How does a small protein hold on to a surface where oily side chains lie right beside charged ones? Covering the oily groups is favorable, but any charge buried along the way needs a partner to replace the water it loses. That was the problem posed by our target, a branched-chain amino acid transport system ATP-binding protein from Actinomycetes.

The target had this sequence: MDTALLVEQFSVWRGRSEIVRSIDLTIPGGSLVALVGSNGAGKTTFIEGVLGILPTRATRFELFGEDVRGRKPWDLVNGGLVVVPQERRLFPAMTVEENLDIVQTKGAKAGGARFSRDELYDLFPRLQERATNFAGTLSGGERSMLAIARGLALQPRLLILDEPSLGLAPVVIDSIMATIREISATGLSILLVEQNVHQALSMSSWAHVLDAGAVIASESSDDLRDSPLLESGYLGAVPTGEEKGVG

The starting design was a minibinder of 70 residues: MKLTEEEKEKLYQKFSKQYNKYLISEGIDGPVGSPTTKALLRKAFDLAVKHGIVDLEELVDGVKNFLAYL

All the structures and binding effects here were predicted by computer, and none was measured at the bench. Each variant was made from the best design so far, the baseline, and compared with it.

We begin in a binder loop with S34D, for which computed binding went up. Serine had made no lasting contact. Aspartate lay against the target's W74, hydrogen bonded to its N78 and formed a salt bridge with its K106, while the binder's I28 and T36 gained contacts in the same area. These gains presumably outweighed the approach to a like charge, the target's D75. S34D entered the baseline.

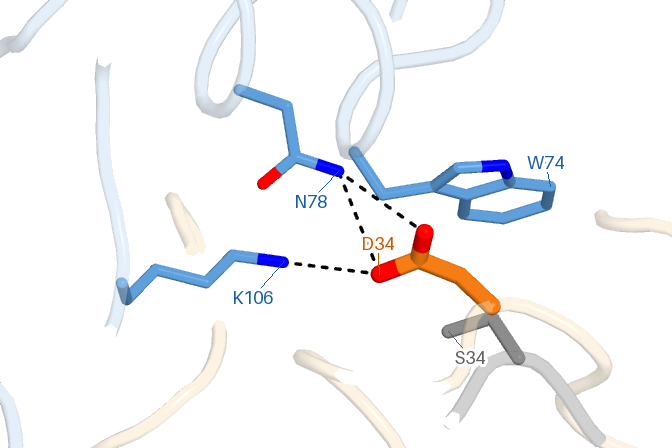
S34D, with the old side chain in gray, the new one in orange, and target residues W74, N78 and K106 in blue. Only one of the repeated predictions is pictured each time, with dashes for its possible hydrogen bonds; some don't hold up in repeat predictions, and the text doesn't count them.

With I53F, in another binder loop, computed binding went down. Isoleucine had rested against the target's F91 and A93, whereas phenylalanine kept only A93. Farther away, the binder's D34 lost its salt bridge. The larger, flatter ring may have fitted poorly beside F91, and isoleucine stayed.

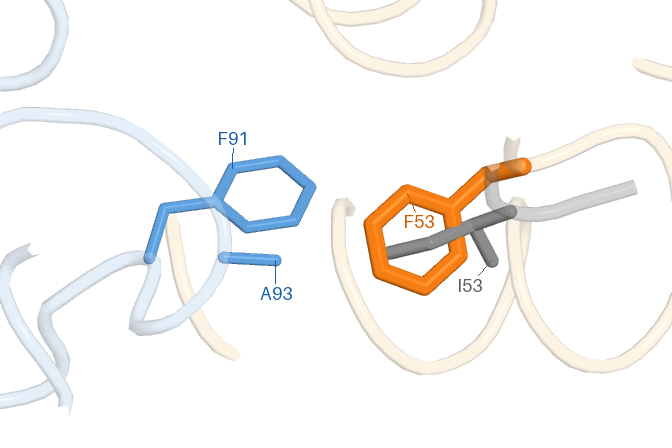
I53F in the binder, beside target residues F91 and A93.

A44E, in the binder's second helix, sent computed binding far down. Alanine had only grazed the target's F91, M94 and I102. The variant could not be placed reliably on the target, so its contacts were unknown, but a longer, charged side chain probably had neither room nor a partner among those nonpolar residues. The mutation was dropped.

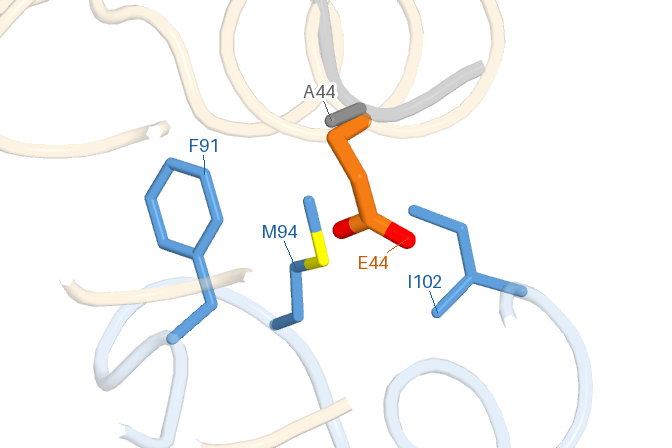
A44E, laid onto the earlier design's pose, with target residues F91, M94 and I102.

In the binder's tail, Y69F brought computed binding down. Tyrosine had hydrogen bonded to the target's E48 and nestled against its L51, I53, V83 and P85. Phenylalanine kept most of that packing but lost the hydrogen bond and V83, and the binder's D34 and T36 lost their bonds to target K106. One reading was that a ring against E48 was costly without a hydroxyl to offer the carboxylate. Tyrosine was retained.

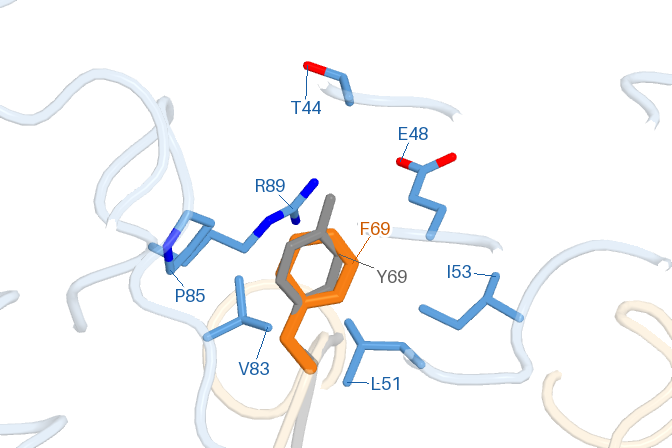
Y69F among target residues including E48, L51, I53, V83 and P85.

Back in the second helix came A48G, and computed binding went down. Alanine's methyl group had pressed against the target's F91, while glycine scarcely reached F91 or M94. The lost packing, perhaps together with glycine's tendency to loosen a helix, could explain the drop. The baseline stood.

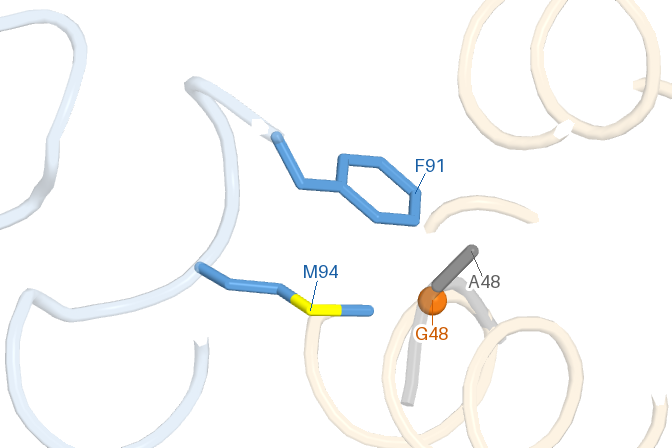
A48G next to target residues F91 and M94.

L40M, in the same helix, moved computed binding up. Leucine had contacted the target's I102, and methionine reached both I102 and V103. The binder's A44 also settled against target I102, and its H51 against target M94, although D34 lost its salt bridge and its packing. A longer, more flexible nonpolar chain seemed to follow this surface better. L40M was carried forward.

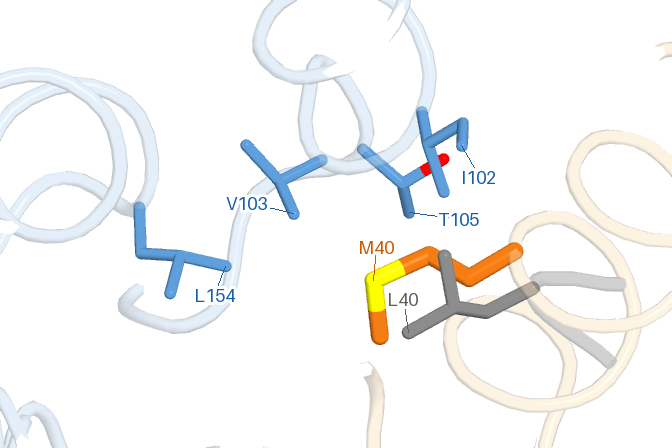
L40M with target residues I102, V103, T105 and L154.

When the loop mutation I28R was added, computed binding went up. Isoleucine had no persistent contact in this baseline, whereas arginine leaned on the target's P73, and the binder's K43 regained a hydrogen bond to the backbone of target D101. Arginine formed no salt bridge, so its reach may have mattered more than its charge. The baseline now held S34D, L40M and I28R.

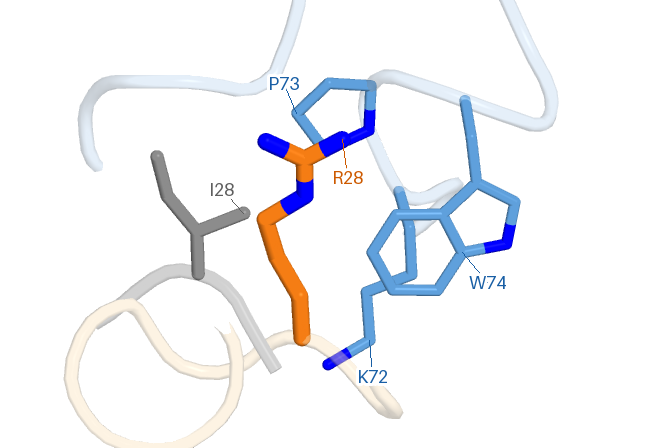
I28R near target residues K72, P73 and W74.

V63A, in the third helix, left computed binding about level. Valine and alanine both merely brushed the target's F91, and elsewhere some contacts formed while others lapsed. Valine's extra carbons apparently added little at the interface, and the mutation was not adopted.

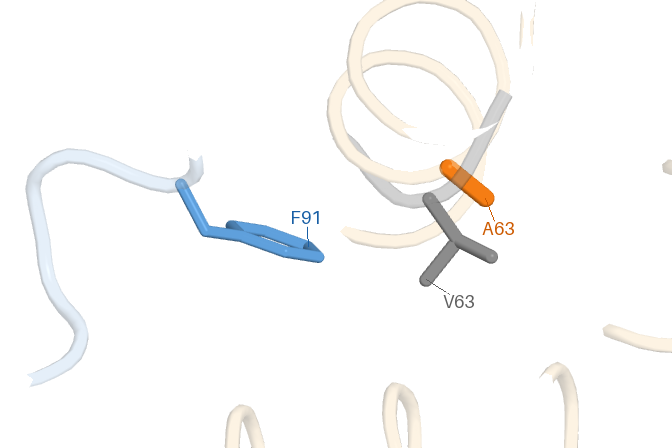
V63A beside target residue F91.

With A48I, computed binding went down sharply. In this baseline alanine sat lightly against the target's F91 and M94, and isoleucine engaged both more fully. Yet the binder's H51, I53 and F66 lost their respective contacts with target M94, F91 and N99. The added bulk probably pushed neighboring parts of the interface apart. Alanine, having outranked both a smaller and a larger residue, remained.

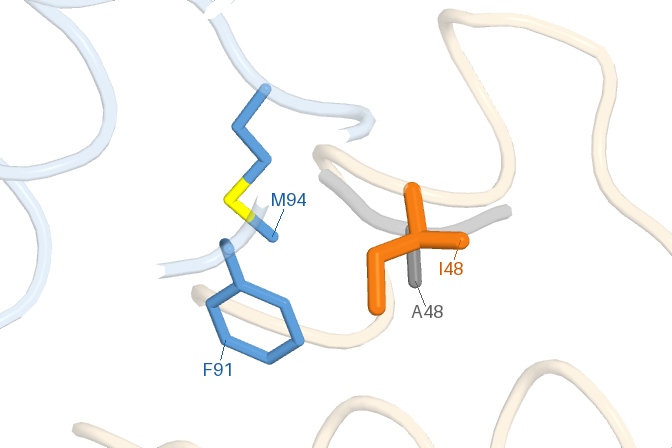
A48I with target residues F91 and M94.

One residue earlier in that helix, L47P took computed binding down. Leucine had spanned the target's M94, E98 and I102, but proline no longer reached I102, and the binder's H51 slipped off target M94. Proline also lacks the backbone hydrogen that a helix needs, so it may have distorted this stretch. Leucine was kept.

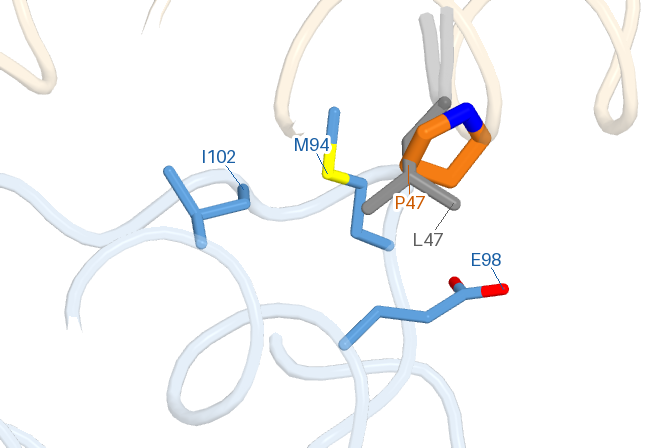
L47P facing target residues M94, E98 and I102.

The tail mutation Y69N left computed binding roughly unchanged. Asparagine gave up tyrosine's hydrogen bond to the target's E48 and most of its packing, touching just the target's I53 and P73. The contacts did not explain why this cost so little. They did suggest that the hydrogen bond was dispensable, and that phenylalanine's trouble might have come from leaving a nonpolar ring against the charge. The baseline kept tyrosine.

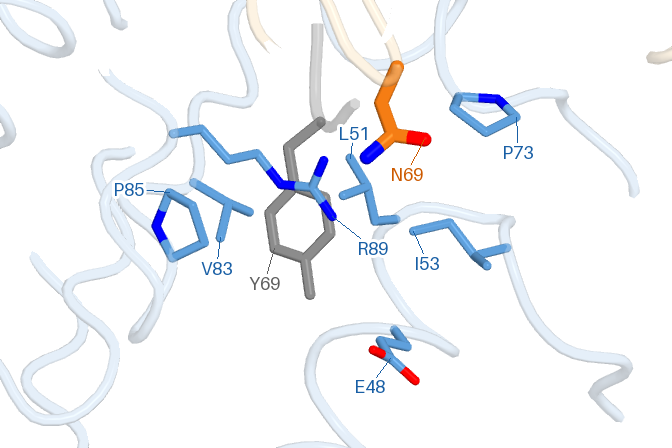
Y69N with target residues including E48, I53, P73 and P85.

For F66E, in the third helix, computed binding went down a long way. Phenylalanine had sat among the target's L90, F91, N99, I102, V103 and R150. Glutamate held on to only F91 and R150, keeping the backbone hydrogen bond to R150 and adding a salt bridge with it. That pairing apparently could not repay the lost packing and the cost of a charge in a largely oily pocket. The variant was set aside.

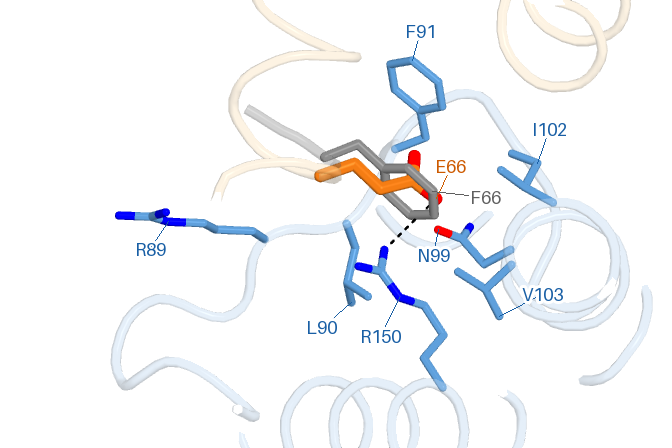
F66E amid target residues including L90, F91, I102, V103 and R150.

At the same position, F66Q drove computed binding far down. Glutamine touched the target's L90 and F91, hydrogen bonded to its N99 and preserved the backbone bond to its R150, but lost the ring's contacts with I102 and V103. Since a neutral replacement also fared badly, the likelier common cause was the missing large hydrophobic group. Phenylalanine stayed.

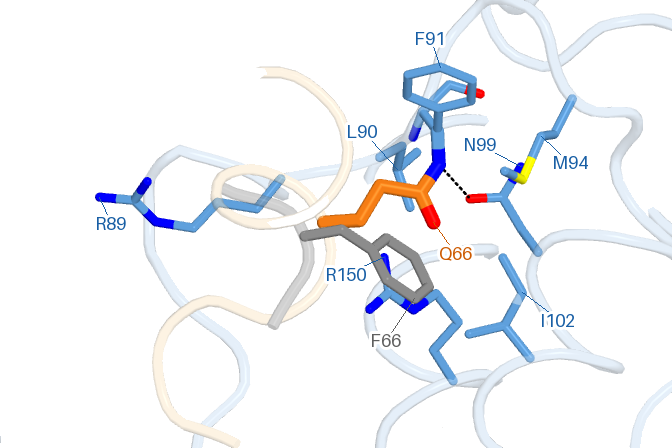
F66Q amid target residues including L90, F91, N99 and R150.

After the loop mutation D34E, computed binding held about steady. Aspartate had hydrogen bonded to the target's N78, while glutamate, one carbon longer, lay against its W74 instead. It looked like an even trade, and aspartate remained in the baseline.

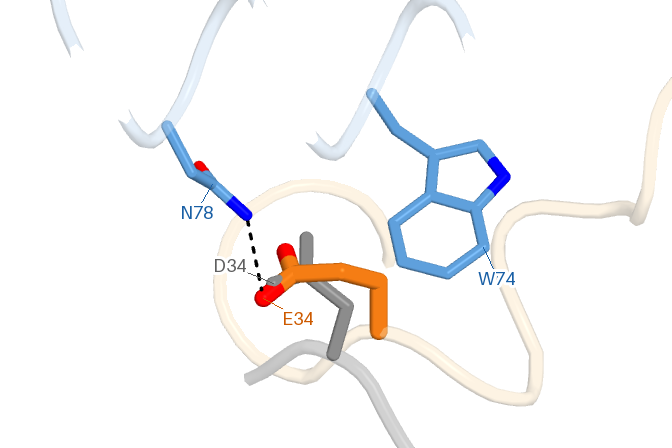
D34E beside target residues W74 and N78.

T37F, early in the second helix, sent computed binding up. Threonine had hardly met the target's W74, whereas phenylalanine packed against it. The binder's P31 and T36 closed in on the same tryptophan, and its D34 switched its hydrogen bond from target N78 to W74. An aromatic ring plausibly covered the broad indole surface better than a small polar side chain could. T37F was kept.

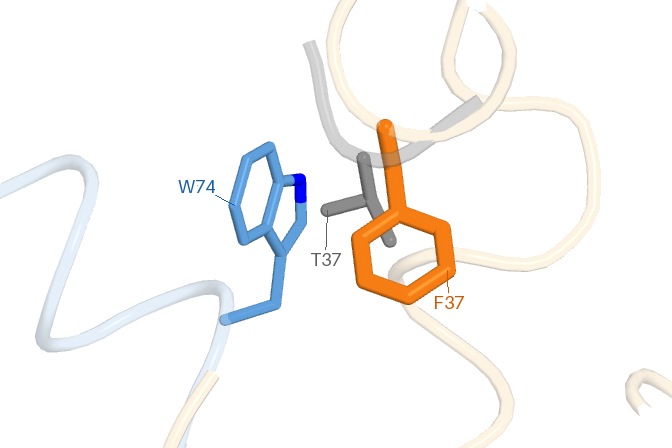
T37F with target residue W74.

The best design overall thus combined I28R, S34D, T37F and L40M. Its computed binding stood far above that of the start, and its interface was predicted with confidence.

Its sequence was: MKLTEEEKEKLYQKFSKQYNKYLISEGRDGPVGDPTFKAMLRKAFDLAVKHGIVDLEELVDGVKNFLAYL

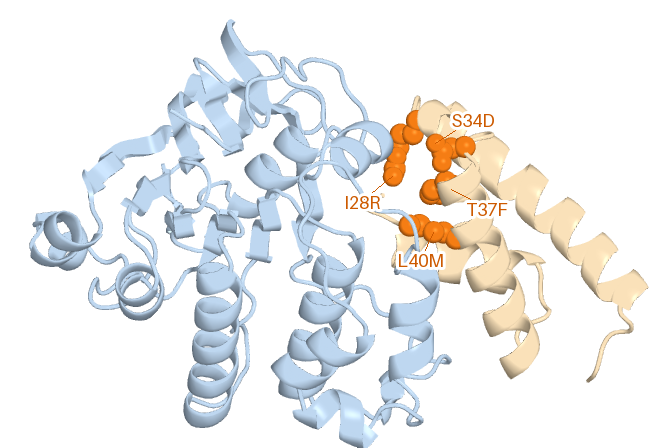
The whole final complex, with the target in pale blue, the binder in pale orange, and the side chains that differ from the start as orange spheres.

So what did this target want from a binder? The predictions favored a hydrophobic center, with the binder's F66 filling the pocket lined by target L90, F91, I102 and V103. Around it they favored flexible methionine at binder position 40, leucine at 47, isoleucine at 53 and small alanines at 44 and 48. Toward the target's P73 and W74, they preferred a long arginine at 28, an acidic residue at 34 and an aromatic ring at 37. Polar contacts completed the modelled interface, with binder K50 and H51 meeting target E98 and binder N65 meeting target R89, though these positions were never varied.

Binder position 63 tolerated alanine, and 69 accepted tyrosine or asparagine more readily than phenylalanine. The predictions disfavored proline at 47, glycine at 48 and a ring at 53. They went most strongly against glutamate at 44, extra bulk at 48 and a polar replacement for F66, even one that made a new hydrogen bond or salt bridge.